Mutating a nanobody against a DUF2384 domain-containing protein

The target was a DUF2384 domain-containing protein from Oxalobacteraceae: MGAADKSVAERRRTARQGGDGECASFVRLFQAGPQYRIELIREGVAAREVAELSALLAVSKESLMDALGIPRATLNRKVRENRPLPPDESERVLGVKALIGQVQTMVEQSGNAEGFDTLAWLSRWLNTSVPALGGKTPASYLDTVEGQKYIANLLDMTQSGAYA

The starting nanobody, numbered sequentially rather than by an antibody scheme, was: QVQLQESGGGLVQAGGSLRLSCAASGTLDAYLMVGWYRQAPGKERELVASINFLMKTNYADSVKGRFTISRDNAKNTVYLQMNSLKPEDTAVYYCAVMDVAGWDPQAVVDYWGQGTQVTVSS

A model of the two together, with the target as the first chain:
Amino acid sequence: MGAADKSVAERRRTARQGGDGECASFVRLFQAGPQYRIELIREGVAAREVAELSALLAVSKESLMDALGIPRATLNRKVRENRPLPPDESERVLGVKALIGQVQTMVEQSGNAEGFDTLAWLSRWLNTSVPALGGKTPASYLDTVEGQKYIANLLDMTQSGAYA
Amino acid sequence: QVQLQESGGGLVQAGGSLRLSCAASGTLDAYLMVGWYRQAPGKERELVASINFLMKTNYADSVKGRFTISRDNAKNTVYLQMNSLKPEDTAVYYCAVMDVAGWDPQAVVDYWGQGTQVTVSS
């Protein structure tokens, strides 16, 4: 009943917080408890949010859809019809939004926040091929919730000082 | 693929200072961590200092307060300022790029530099 309306409200909150608050809604999503995220998944993410997210990350809509495992043909129809994604696709989109929130939270807690562009950095990191991942990119893990959790954990591990 | 080139090593008296530089051929800020390792004769390579993409630094206990890691993203370069050097600091120093923590089974150094010798005389 209200899934599309909540997704629209989420975009409106992000838009109102532009400038310094560009990532504020992503931070709230990341810091919220699982109950809040479950409610968003069940209501469904508006299909148009995929294109909006790809624009924020400076990647093509098609590349983001491929990374998330979202079929191109059905997305265009759902956007025209103002319909939400199914729960599984919604969860993967929200997972990327939560990654943005995670990095922004790390930036805000680091004491080195000035001048750091979370969206640009995350886009570069997601698309960097590294030997530690068998030559794959972090973006190649976004098509499953387990892959997204693995990627999120790599980011967390850089904060702990547990090197060696 | 990133190539790493260290410079700034040499011979120095105990109590002296050196600044090591590591120039990278690729963008370093797209990696989670960059660090300096060292290997003394007959010993295993050990992590000396690291700096993550948010400028959070970590140091081995043996160098805390004496060494400072920093990076200049505009120059794509990482530095190790080494003060109050001791003979025990004598080693080959390596720049490294890392994407995972060292305690994780998948934690590996992605790219190594060639190494630069630091020798501290008594």

All structures and effects on binding described here came from computation, not experiment.

Round 1 made the binder mutations A30->I and M33->G in CDR1 and A101->G and W103->R in CDR3, and it outperformed the starting design in silico. The larger I30 settled against target R124, which alanine had only grazed, while G33 gave up methionine's packing against target Y163. G101 and R103 made only light contact. Elsewhere, binder Y31 loosened from target T128, but binder Y37, L47 and N58 gained contacts with the target's C-terminal tail. Removing side chains may have made room for that tail. All four mutations were carried forward.

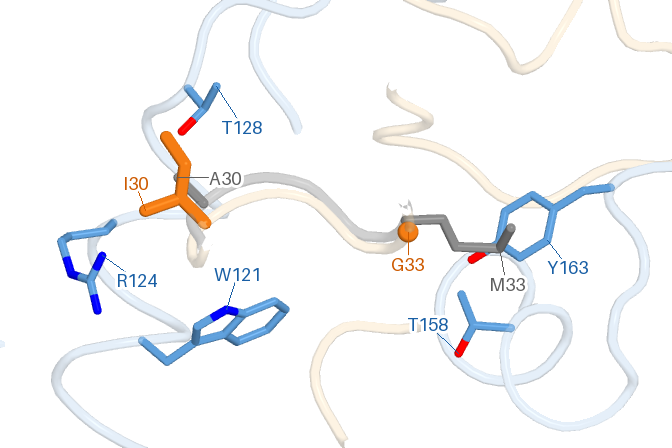
A30->I and M33->G near target R124 and Y163, with old side chains gray, new ones orange and target residues blue. The close-ups each come from a single predicted structure, whose polar contacts are dashed; the text goes by what most predictions agree on, which may be fewer bonds.

Round 2 combined S50->P, F53->L and M55->S in CDR2 with V108->N in CDR3, and came out far behind the best design so far in the prediction. Binder F53 had packed against target M106, F116 and W121, and binder V108 against target Y163. The variant could not be placed reliably, so its contacts were unknown. Losing an aromatic ring from that hydrophobic patch was one plausible cause, and backbone strain from proline another.

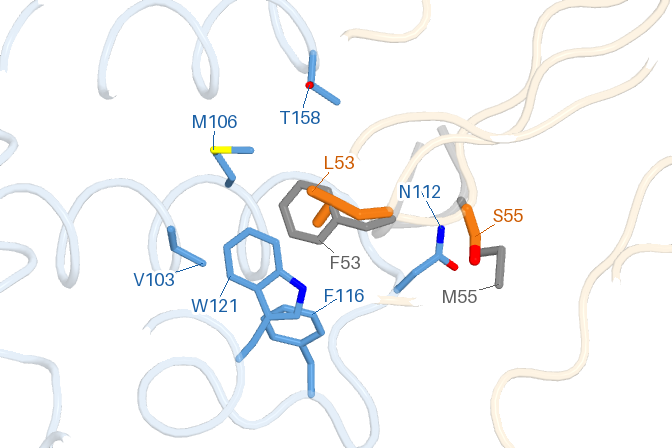
F53->L and M55->S with target M106, N112, F116 and W121.

In round 3, F53->N and L54->I in CDR2, plus D110->E in CDR3, underperformed heavily in silico. Binder L54 had rested on target M106, V107, S110 and F116, while binder D110 had hydrogen bonded to the backbone of target A132. No dependable arrangement emerged, though a small, polar asparagine seemed a poor match for the greasy surface under F53.

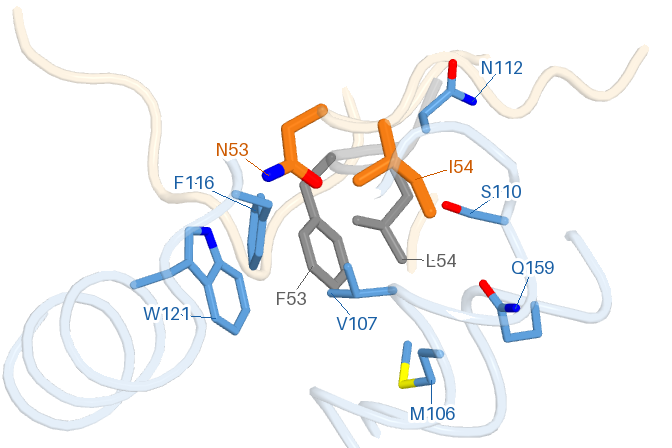
L54->I and F53->N, laid onto the earlier design's pose, with target M106, V107, F116 and W121.

Round 4 tried F53->Y with the CDR3 mutations G102->T and D110->S, and the prediction put it far behind. Binder Y53 kept target F116 and W121 but lost M106. Binder T102 lacked the backbone hydrogen bonds that glycine had made with target A162 and Y163, and the new serine stayed on target P131 without the bond to A132. Binder Y37 also lost its bond to the target's tail, so the cost may have been spread over several sites.

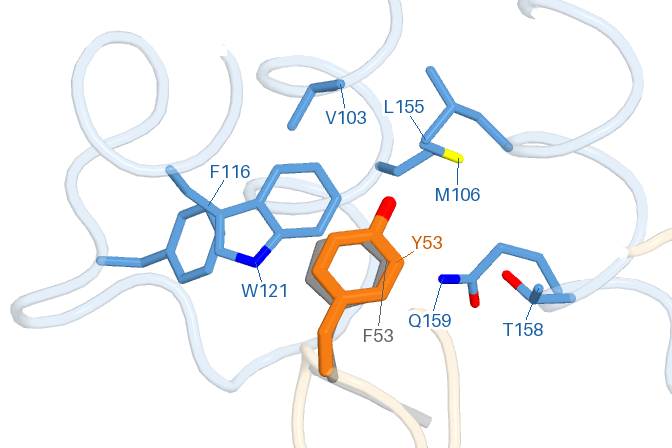
F53->Y with target M106, F116 and W121.

Round 5 paired I30->L with F53->I and underperformed by a wide margin in silico. Binder I30 had leaned on target R124 and F53 on the hydrophobic patch, but the variant's placement was too uncertain to read. Both replacements were nonpolar, suggesting that shape mattered at one or both positions.

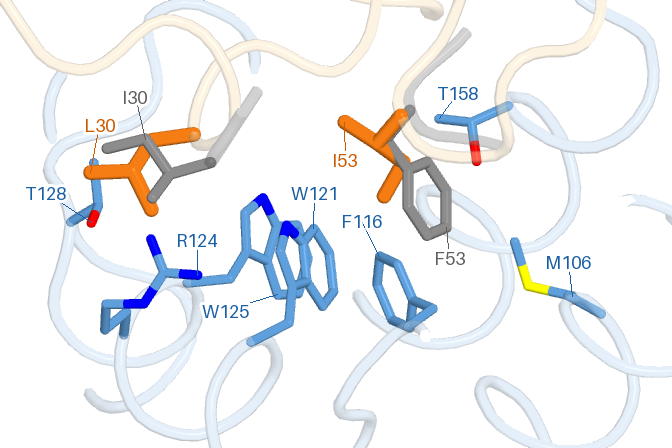
F53->I and I30->L with target F116, W121 and R124.

With Y31->F in CDR1 alongside F53->H, G102->D and V108->T, round 6 came out far behind in the prediction. Binder Y31 had only brushed target T128, whereas the other three residues had engaged the hydrophobic patch or the tail. There was no trustworthy model of the new contacts. Histidine kept a ring at position 53, but perhaps too polar a ring.

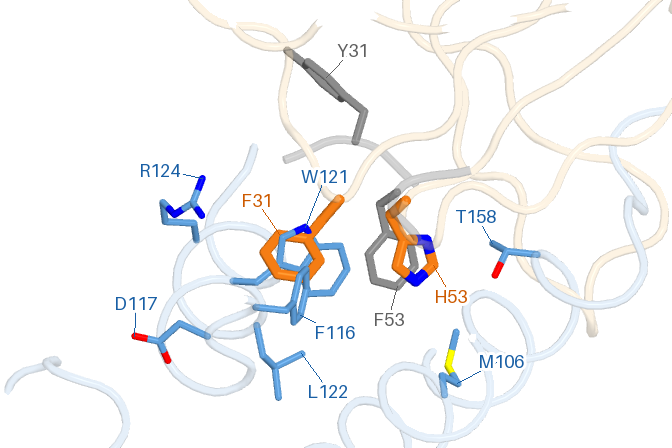
F53->H and Y31->F, laid onto the earlier design's pose, with target F116, W121 and R124.

Round 7 introduced L32->F in CDR1 and V100->F in CDR3, and greatly underperformed in silico. Binder L32 had nestled against target W121, W125 and T158, and binder V100 against target A132, L133 and L154. The phenylalanines may have crowded these sites, although the complex was too uncertain to show it.

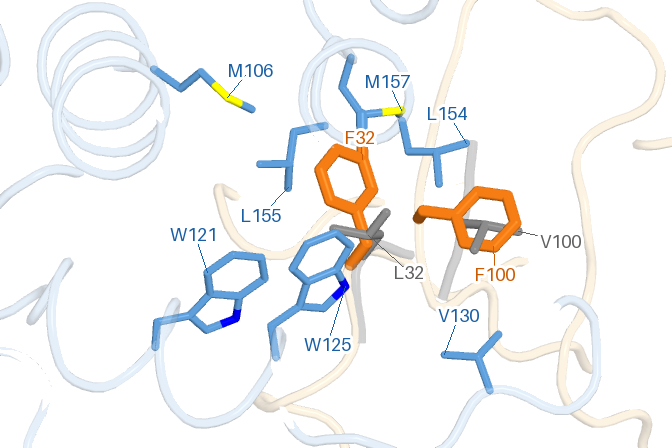
L32->F and V100->F with target W121, W125 and L154.

Round 8 made G33->Q in CDR1 with D99->L and V100->H in CDR3, and came out ahead in the prediction. The binder shifted, and its Q33, L32 and N52 all gained packing against target M157. Binder D99 had hydrogen bonded to target W125 and touched V130; leucine bonded to W125 through its backbone and covered both T128 and V130, a surface that may prefer an uncharged neighbor. Binder H100 retained target L154 but let go of A132 and L133. Although binder Y37 and K56 lost hydrogen bonds, this became the best design so far, with all three mutations kept.

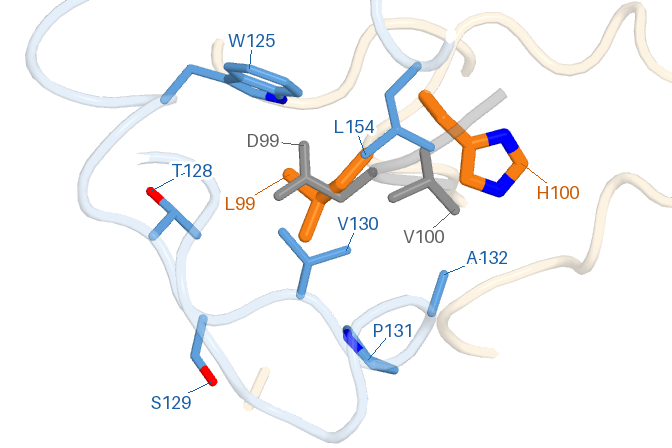
D99->L and V100->H with target W125, T128, V130 and L154.

In round 9, M55->G in CDR2 with H100->L and A107->S in CDR3 underperformed that new design in silico. Binder positions 55 and 107 had little or no contact before or after, and L100 only skimmed target L154, where histidine had packed. The binder moved, gaining hydrogen bonds to target T158 but losing the packing of its L32, Q33 and N52 around target M157, apparently a poor trade.

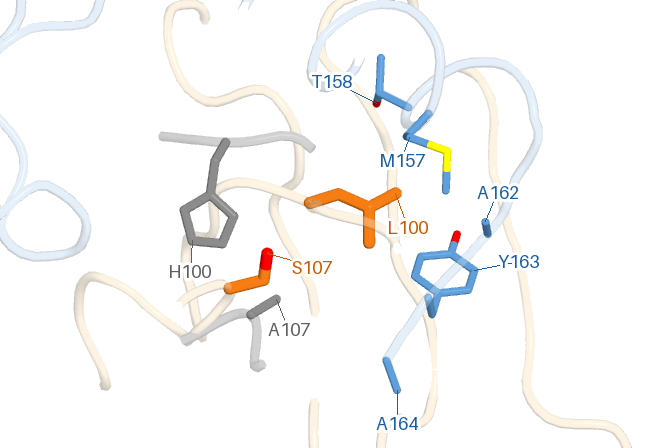
H100->L and A107->S, with the old binder laid onto the new pose, near target M157, T158 and Y163.

Round 10 combined the reversions I30->A and R103->W with P105->G and A107->S in CDR3, and fell far behind in the prediction. Binder A30 still reached target R124 but no longer T128, and W103 lost arginine's contact with target Q159. Neither G105 nor S107 engaged the target, though removing proline may have loosened the loop. As the pose changed, binder L32 and Q33 came off target M157.

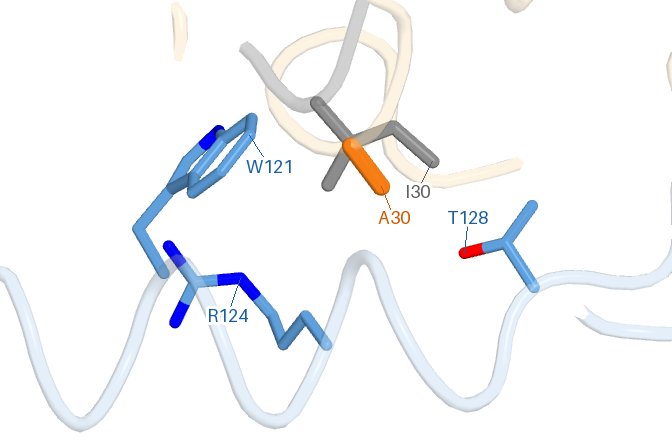
I30->A with target W121, R124 and T128.

Round 11 tested M55->G and H100->L with Q106->E in CDR3, and underperformed in silico. Binder position 55 still just grazed target N112, and position 106 stayed out of contact. L100 added target V130 and L133 to histidine's contact with L154, yet the binder shifted and its cluster around target M157 came apart.

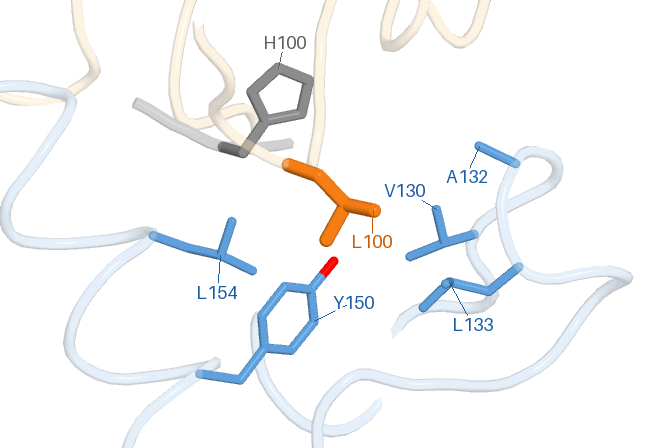
H100->L with target V130, L133 and L154.

Round 12 paired H100->L with V108->G and came out behind in the prediction. By now binder position 108 made no lasting contact, with either side chain. Leucine again lay against target V130, L133 and L154, while binder L32 and Q33 exchanged packing on target M157 for hydrogen bonds to T158. A hydrophobic residue that fitted well locally seemed to favor a poorer overall position.

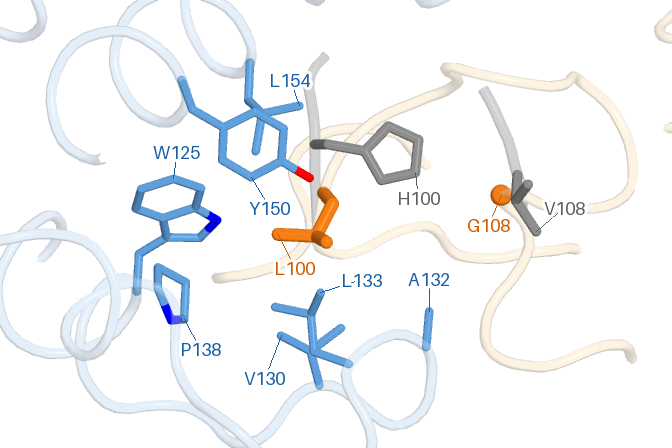
H100->L and V108->G with target V130, L133 and L154.

In round 13, M55->G and V108->G together outperformed the best design so far in silico. Binder M55 had only brushed target N112, and neither glycine made a steady contact, so the contacts did not explain the gain. Both mutations were carried forward. Since each had appeared in losing variants, the result pointed to H100->L as the likely liability in rounds 9, 11 and 12.

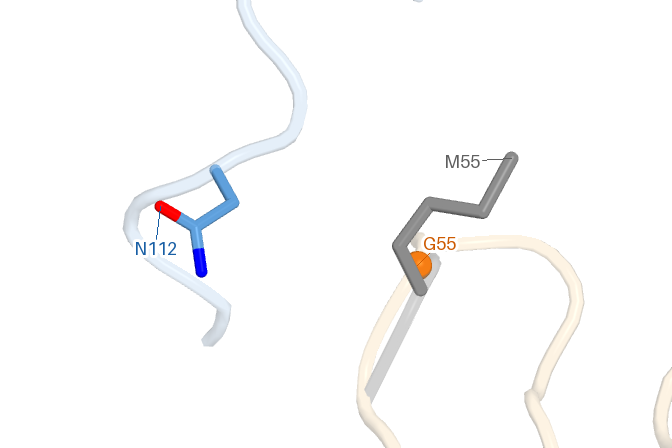
M55->G with target N112.

Round 14 brought together H100->L, Q106->E and A107->S, and trailed the updated design in the prediction. Binder L100 left target L154 for a broad surface including V130, L133, P138 and Y141, with a backbone hydrogen bond to Y150. Binder E106 and S107 made little or no contact. Once more the pose moved and binder L32 and Q33 lost target M157, a loss the extra packing apparently could not repay.

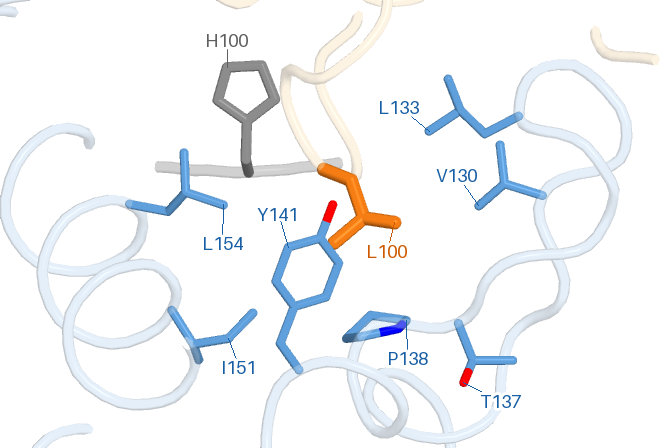
H100->L, with the old binder laid onto the new pose, near target V130, L133, P138 and Y141.

Round 15 made Q33->M, H100->A, G102->S and R103->L, and underperformed in silico. Binder M33 lost glutamine's contact with target M157, A100 sat on target V130 instead of L154, and S102 touched only lightly, as glycine had. Binder R103 had formed a salt bridge with target D156 in the best design so far, which uncharged leucine could not replace. In the shifted pose, binder L32, N52 and F53 also left target M157.

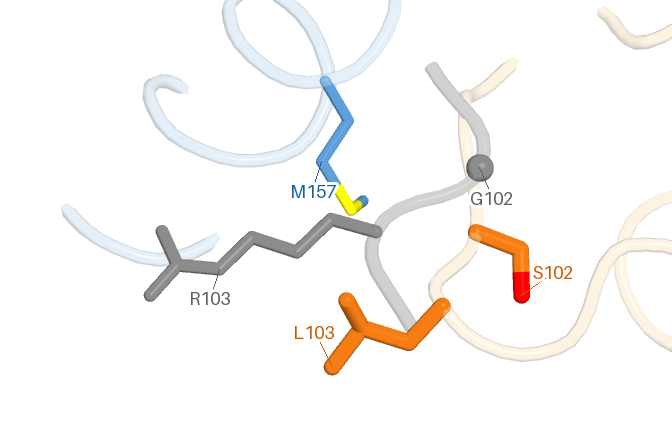
R103->L and G102->S, with the old binder laid onto the new pose, near target M157.

The best design overall came from round 13 and was far ahead of the start in the prediction, with a confidently modelled interface. It carried A30->I, M33->Q, M55->G, D99->L, V100->H, A101->G, W103->R and V108->G: QVQLQESGGGLVQAGGSLRLSCAASGTLDIYLQVGWYRQAPGKERELVASINFLGKTNYADSVKGRFTISRDNAKNTVYLQMNSLKPEDTAVYYCAVMLHGGRDPQAGVDYWGQGTQVTVSS

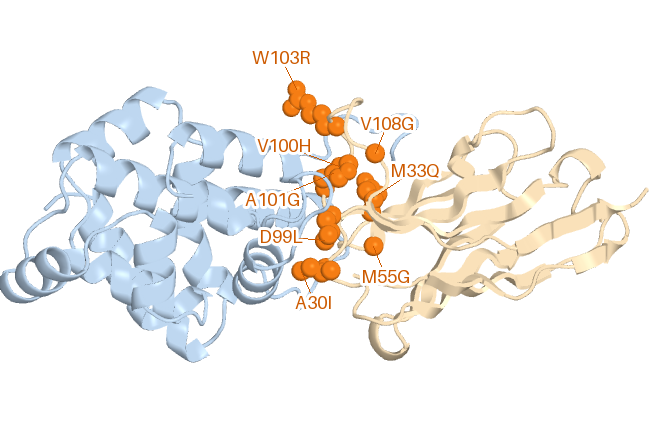
The whole final complex, with the target pale blue, the binder pale orange and side chains that differ from the start as orange spheres.

Because mutations always came in groups, the preferences at single positions remained inferences. The predictions favored a hydrophobic center on the binder: F53 and L54 on the patch around target M106 and F116, and L32 against target W121 and W125. They also favored enclosing target M157 with binder L32, Q33, N52 and F53. Around this center, the preferred design placed nonpolar I30 on target R124 and W125, L99 on target T128 and V130, and H100 on target L154, with G101 bonding to that residue's backbone. Opposite charges paired binder D29 with target R124 and binder R103 with target D156, while binder D110 and Y111 held target P131.

The predictions went against every variant that replaced binder F53, even with another ring, against phenylalanines at 32 and 100 together, and against variants exchanging H100 for leucine or alanine. They consistently disfavored new contacts gained at the expense of the packing around target M157.